User: What surface of the target does this nanobody cover? The target is a GNAT family N-acetyltransferase.

Target sequence: MTIRPARAEDFPGFLGLAAQVEQWFGPMVEEPGFHDAVREHIDGRDGHAALVAPSASGPGLLGGMLFGTRGPTYHVHWLVVSGRARGTGVGRALVEEAVRRHVRGPGEIEVVTFGPDHPGADVSGARVFYERLGFTPAEAAAPGPEGGSRQVFRRTVGHRRGVG

Starting nanobody: QVQLVETGGGLVQPGGSLRLSCAASGFTFSDYDMGWARQVPGKGLEWVSYIWKGGNTYYQDSVKGRFTISRDNAKSTVYLQMNSLKPEDTAVYYCATNKSFLPSDGGNISWGQGTQVTVSS

Modelled complex:
Amino acid sequence: MTIRPARAEDFPGFLGLAAQVEQWFGPMVEEPGFHDAVREHIDGRDGHAALVAPSASGPGLLGGMLFGTRGPTYHVHWLVVSGRARGTGVGRALVEEAVRRHVRGPGEIEVVTFGPDHPGADVSGARVFYERLGFTPAEAAAPGPEGGSRQVFRRTVGHRRGVG
Amino acid sequence: QVQLVETGGGLVQPGGSLRLSCAASGFTFSDYDMGWARQVPGKGLEWVSYIWKGGNTYYQDSVKGRFTISRDNAKSTVYLQMNSLKPEDTAVYYCATNKSFLPSDGGNISWGQGTQVTVSS
Repeated sequence: MTIRPARAEDFPGFLGLAAQVEQWFGPMVEEPGFHDAVREHIDGRDGHAALVAPSASGPGLLGGMLFGTRGPTYHVHWLVVSGRARGTGVGRALVEEAVRRHVRGPGEIEVVTFGPDHPGADVSGARVFYERLGFTPAEAAAPGPEGGSRQVFRRTVGHRRGVG
Repeated sequence: QVQLVETGGGLVQPGGSLRLSCAASGFTFSDYDMGWARQVPGKGLEWVSYIWKGGNTYYQDSVKGRFTISRDNAKSTVYLQMNSLKPEDTAVYYCATNKSFLPSDGGNISWGQGTQVTVSS
């Protein structure tokens, strides 16, 4: 499985991923603001980056990530793994590659995900996913356009650890 | 440049009413969701109410039935009508908009400077 920077030609793949999750996150595919945000991350403008896990067997993406690269507080702006690729390590690979490429010293990563009572939390597994990656639940975030609760998750990053 | 300016705070007795206003500029108001959060002394920031561009609303449980959020897109203004005020509603109230169209991005919120609401007998 390969994680790489996104290119302009990956834009339709991001829309394909977004289409799979709109019932939990609200409208994206038809939103000009979402289109602009994805393009800004692909272009690398203003402290943004985009990473993809491309499909080996056809067009489209196994997963995609939009990341804020300005420390000391970094942000996962968007992370979606295709339903067909869930449970295969794509989400972890995207997060760890973003950390490897873009985290430059001590700080933290934040992400807004579902609150504990949000129906999307169980279906997506997002809260467990971030906990297994070393994030911990933090303060409540603004509610989502679907009417559901949201919560900040936070992970300390950038500390040098002994590695073999 | 995004600006959010709150007005309408003040001192009021328990059971009284206040109407907060937030005048917005520097962005296309009708394209963005708007909300009110408050900083209660000794507690963290908490979301009080939110109104999406499509008109749906959210209220935290402690204010349901007492507070009403509304927006006027022609005036680029969001309001919070606060009735039946209680001492525990005492806080600095902030107008906010999330400028991001990315649902996991909690770092792109624009805030006003806040207005004090004090509910005291």

Reply: The binder's CDR3 lies across target helix residues, including F25 and A37, and strand residues, including H77, W78 and V112. Its CDR2 and framework W47 cover the target loop from A141 to P145. Numbering is sequential along each chain, with no antibody scheme. All structures and binding changes here are computed, and none is confirmed by measurement.

User: What does Y58F/G106R do to the binder?

Reply: Predicted affinity decreases. F58 keeps the tyrosine's contact with target P143. Where G106 only grazes target V112, arginine forms salt bridges with E110 and E139 but also approaches the positive R154. Repulsion may offset the new attractions, though neither substitution is isolated. The starting design remains the parent sequence.

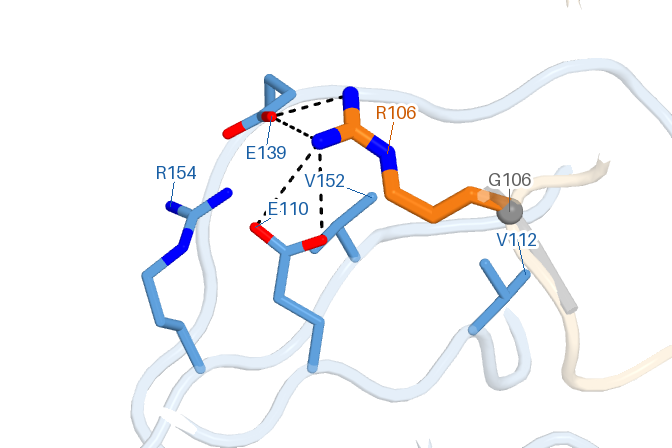
G106R near target E110, E139 and R154, with the old side chain gray, the new one orange and target residues blue. Dashes in these pictures mark polar contacts in a single prediction; some don't hold up in repeat predictions, and the text doesn't count them.

User: And W52F/S104F?

Reply: This variant is expected to be a stronger binder and becomes the parent sequence. F52 covers target P143, G144 and P145, as tryptophan does. S104 hydrogen-bonds to the backbone of target H77 and V112, whereas F104 gives this up to nestle among F25, V112, T113, F114 and R150. Burying a ring there plausibly helps, though both substitutions arrive together.

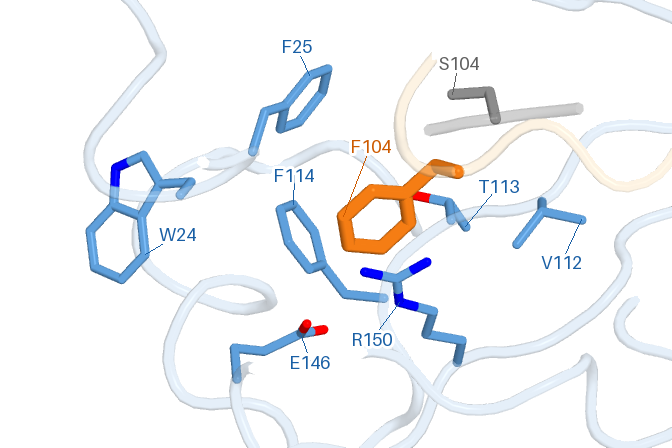
S104F among target F25, V112, F114 and R150.

User: What about F52L/Y58V/F101M?

Reply: Computed binding goes down sharply, and the variant is dropped. In the parent sequence, F52 and Y58 meet target P143, and F101 touches G33. Aromatic faces suit proline rings, so losing them may matter, but the variant has no reliable modelled placement to check.

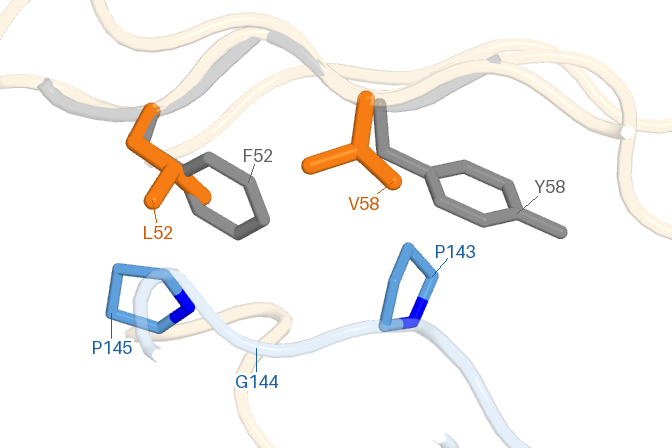
F52L and Y58V by target P143, G144 and P145, with the variant laid onto the earlier design's pose.

User: How does Y58L/D105M fare?

Reply: It is predicted to impair binding severely and is not kept. Leucine removes an aromatic ring from target P143, and methionine cannot reproduce the hydrogen bond from D105 to target H77. The modelled complex is too uncertain to separate these effects.

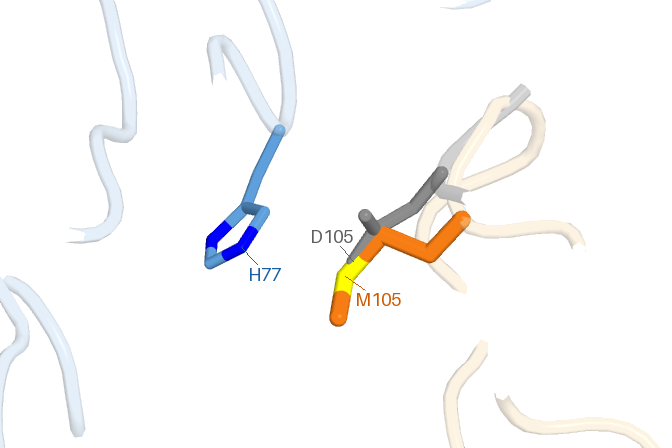
D105M beside target H77.

User: What happens with D105N/G106S?

Reply: Predicted affinity decreases greatly, so the parent sequence stays. Asparagine resembles aspartate in shape but removes the charge beside target H77. Serine adds bulk and restricts the backbone where G106 skims target H75 and V112. Either might disturb CDR3, but no dependable arrangement emerges.

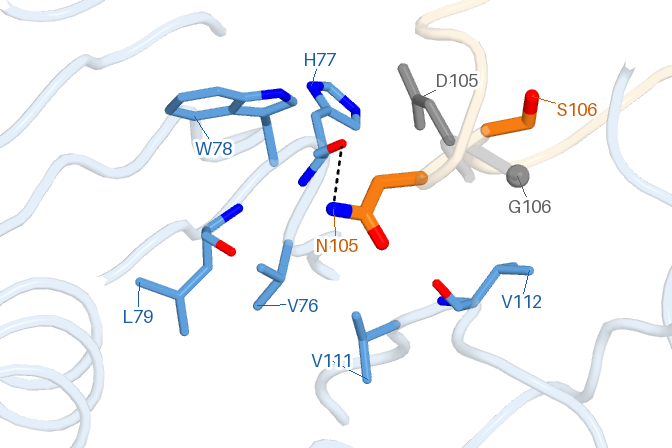
D105N and G106S near target H77, W78 and V112.

User: And Y50F/Y58P/P103T?

Reply: Expect a much weaker binder, which is set aside. Y50 and Y58 both touch target P143, while P103 rests against F25 and M28. Adding proline could distort CDR2, and removing it could loosen CDR3. These are guesses, since the variant's position on the target is unresolved.

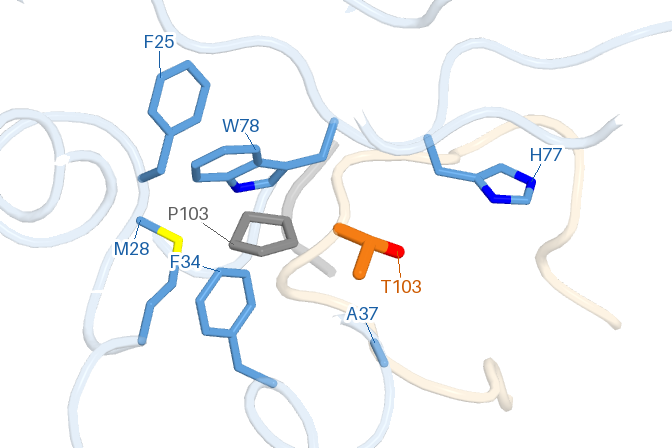
P103T near target F25, M28 and W78.

User: What does F101I/F104L give?

Reply: Computed binding goes down steeply, and neither substitution is kept. I101 retains target G33 and adds A37. L104 still touches F25 and V112, but leaves T113, F114 and R150 for H77, W78, L79 and V111, with backbone hydrogen bonds to H77 and V112. Binder L102 also loses target W78. Leucine seems not to fill the space that the ring occupies.

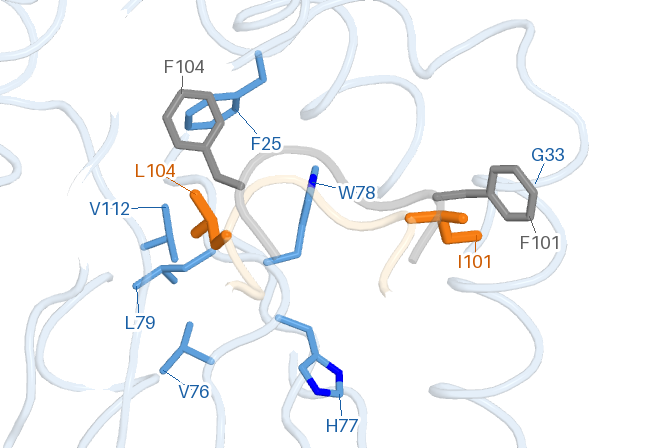
F104L and F101I with target F25, G33, H77 and V112.

User: How about L102W/F104Q/G107Q?

Reply: This variant is expected to be a far weaker binder and is discarded. L102 sits among target F34, A37, L66, H77 and W78, where tryptophan may be too large. Glutamine puts a polar group in place of the F104 ring and adds bulk at G107, near target H75 and H77. The new contacts cannot be modelled with confidence.

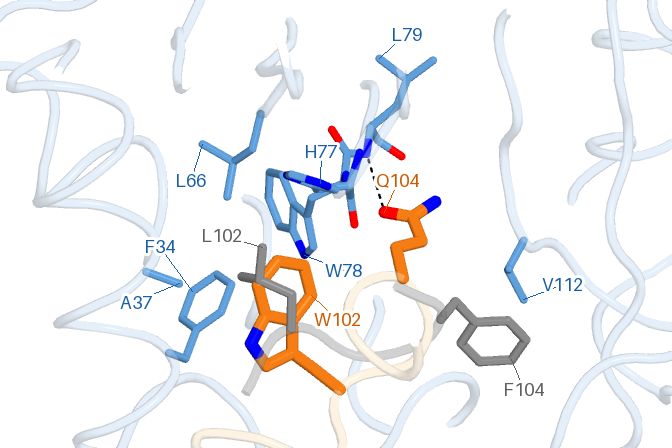
L102W and F104Q near target F34, L66, W78 and V112.

User: And F52L/D105E/G106S?

Reply: Predicted affinity decreases markedly, leaving the parent sequence in place. The variant removes a ring from the target's P143 loop, lengthens the acid beside H77 and replaces a flexible glycine. F52L and G106S each recur in a poor variant, but always in company, and no trustworthy complex points to a cause.

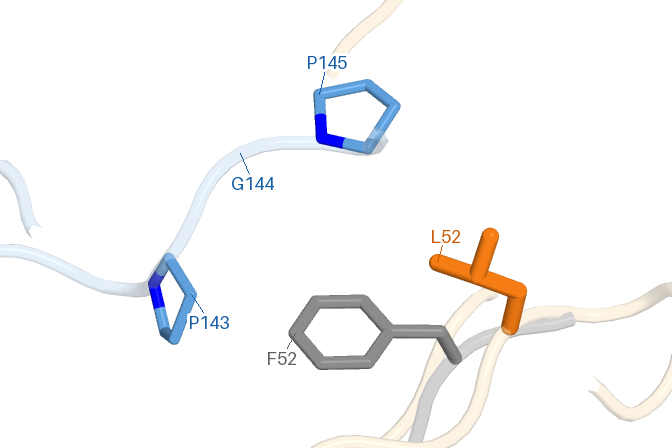
F52L beside target P143, G144 and P145.

User: What comes of N56S/L102I/P103L?

Reply: It is predicted to impair binding heavily and is not carried forward. N56 only brushes target P145, whereas L102 and P103 fit against the target's helices. Changing leucine's branching and removing proline's constraint could spoil that fit, though the model settles on no clear placement.

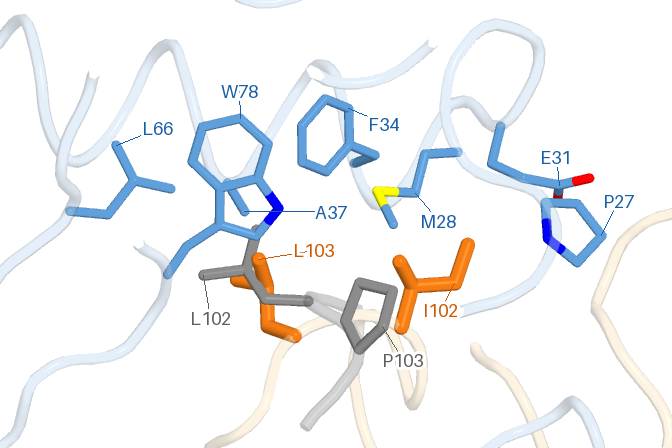
L102I and P103L near target M28, F34, A37 and W78.

User: What about F101Y/F104S?

Reply: Computed binding goes down, so the parent sequence stands. Y101 keeps the contact with target G33. S104 regains its hydrogen bonds to the backbone of target H77 and V112, and binder P103 gains one to R150, but the ring's contacts disappear and binder L102 loses W78. This suggests that those bonds are worth less than the buried phenylalanine, although F101Y could contribute.

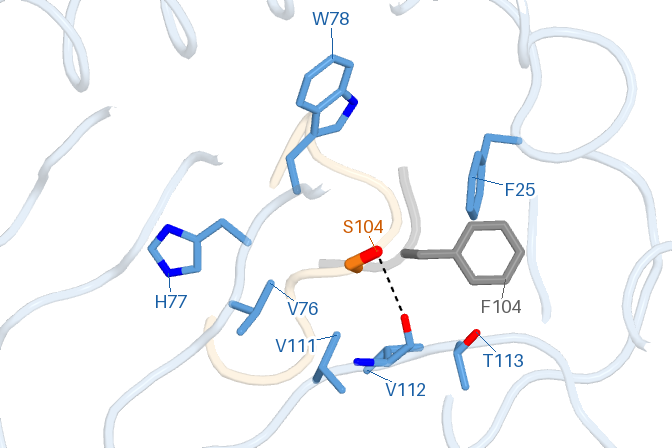
F104S near target H77, W78 and V112.

User: And Y50W/Y58F/F104Y?

Reply: Predicted affinity increases, making this the parent sequence. The larger W50 reaches target A142 as well as P143, and F58 stays on P143. Y104 keeps the phenylalanine's neighbours and adds hydrogen bonds to target H118 and E146. Broader loop coverage or the new bonds could explain the gain.

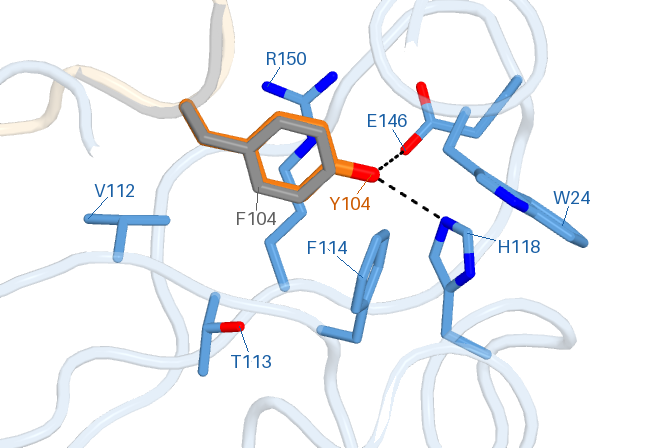
F104Y with target F114, H118, E146 and R150.

User: What does F101Q/Y104F do?

Reply: It is predicted to improve binding, and both substitutions are carried forward. Q101 touches target G33 just as phenylalanine does. F104 loses the hydrogen bonds to H118 and E146 but stays in the pocket, still touching E146, so the hydroxyl appears dispensable. Binder N56 gains a hydrogen bond to the backbone of target P145. That may help, but the contacts do not fully explain the gain.

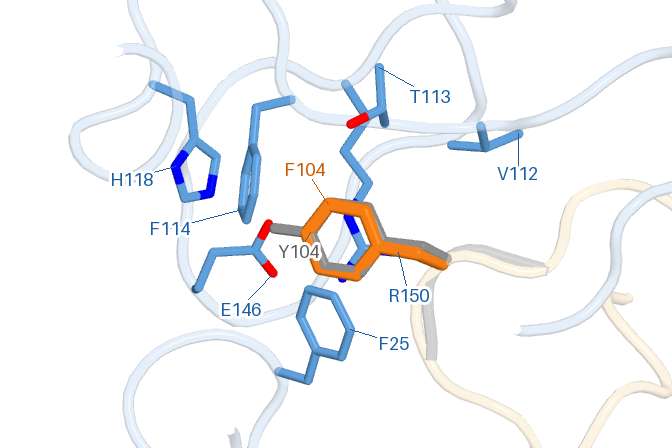
Y104F with target F114, H118, E146 and R150.

User: How does F52M/G107R turn out?

Reply: Computed binding goes down a long way, and the variant is dropped. Flexible methionine replaces the flat ring over target P143 to P145, while arginine brings bulk and charge near H75 and H77. Either could be responsible, as the modelled complex is unreliable.

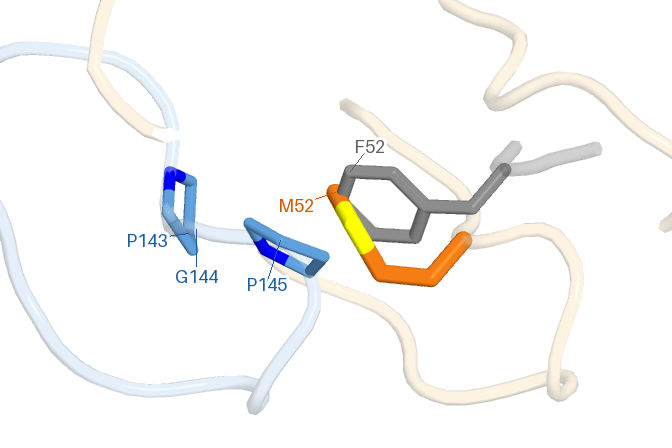
F52M beside target P143, G144 and P145.

User: And L102I/F104W?

Reply: The variant is expected to be a much weaker binder and is not kept. I102 retains target A37, L66 and H77 but loses F34 and W78. W104 leaves V112, T113 and F114 for M28, F34 and W78, keeping F25 and forming a backbone hydrogen bond to R150. Binder N56 loses its bond to P145. Tryptophan may be too big for the pocket, shifting into space that L102 otherwise uses.

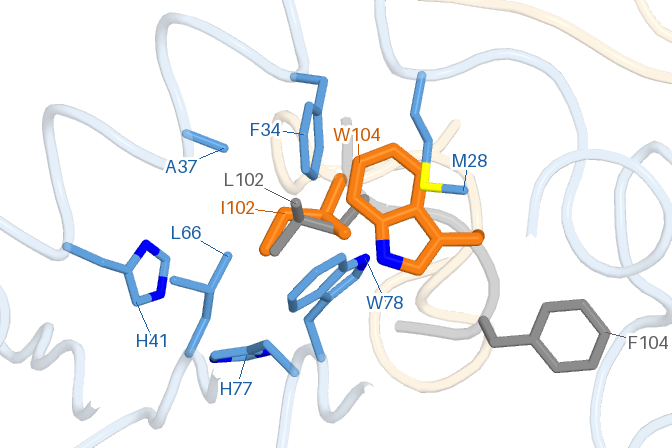
F104W and L102I among target M28, F34, A37 and W78.

User: What about N56T/F104P?

Reply: Predicted affinity decreases drastically, and the parent sequence is unchanged. Threonine may not reach the backbone of target P145, while proline removes the ring beside F114 and constrains CDR3. No credible placement is available to confirm either explanation.

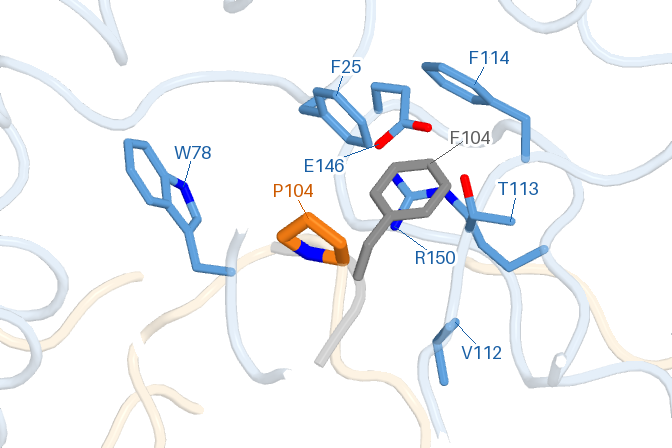
F104P near target F25, V112, F114 and R150.

User: Which design comes out best overall?

Reply: The one carrying Y50W/W52F/Y58F/F101Q/S104F relative to the start. It is expected to be a far stronger binder, with a confidently modelled interface.

Final nanobody: QVQLVETGGGLVQPGGSLRLSCAASGFTFSDYDMGWARQVPGKGLEWVSWIFKGGNTFYQDSVKGRFTISRDNAKSTVYLQMNSLKPEDTAVYYCATNKSQLPFDGGNISWGQGTQVTVSS

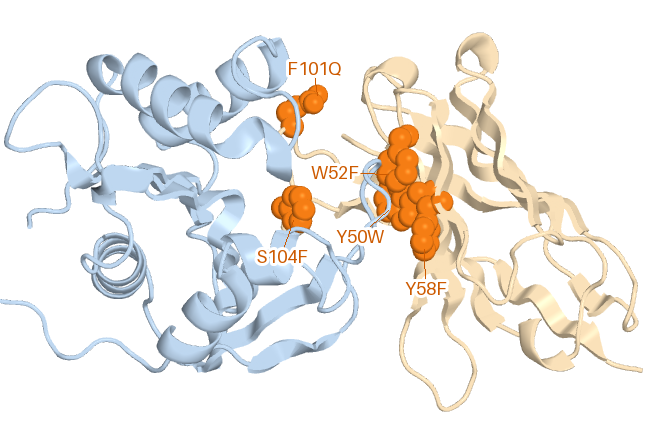
The whole final complex, with the target pale blue, the binder pale orange and side chains that differ from the start as orange spheres.

User: So what does this target want from a binder?

Reply: The predictions favor a six-membered aromatic ring at binder position 104, phenylalanine or tyrosine, in the pocket lined by target F25, V112, T113, F114 and R150. They also favor aromatics at binder 50, 52 and 58, alongside W47, around the target's P143 loop.

Binder L102 and P103 supply compact hydrophobic contacts with the helices, D105 hydrogen-bonds to target H77, and N56 bonds to the backbone of P145. Position 101, beside target G33, accepts glutamine and seems not to need a ring.

The predictions disfavor tryptophan or nonaromatic residues at 104, nonaromatic residues at 52 and 58, and replacements for L102, P103, D105, G106 or G107. Every variant combines substitutions, so these preferences are inferred from patterns and are not established for any single position.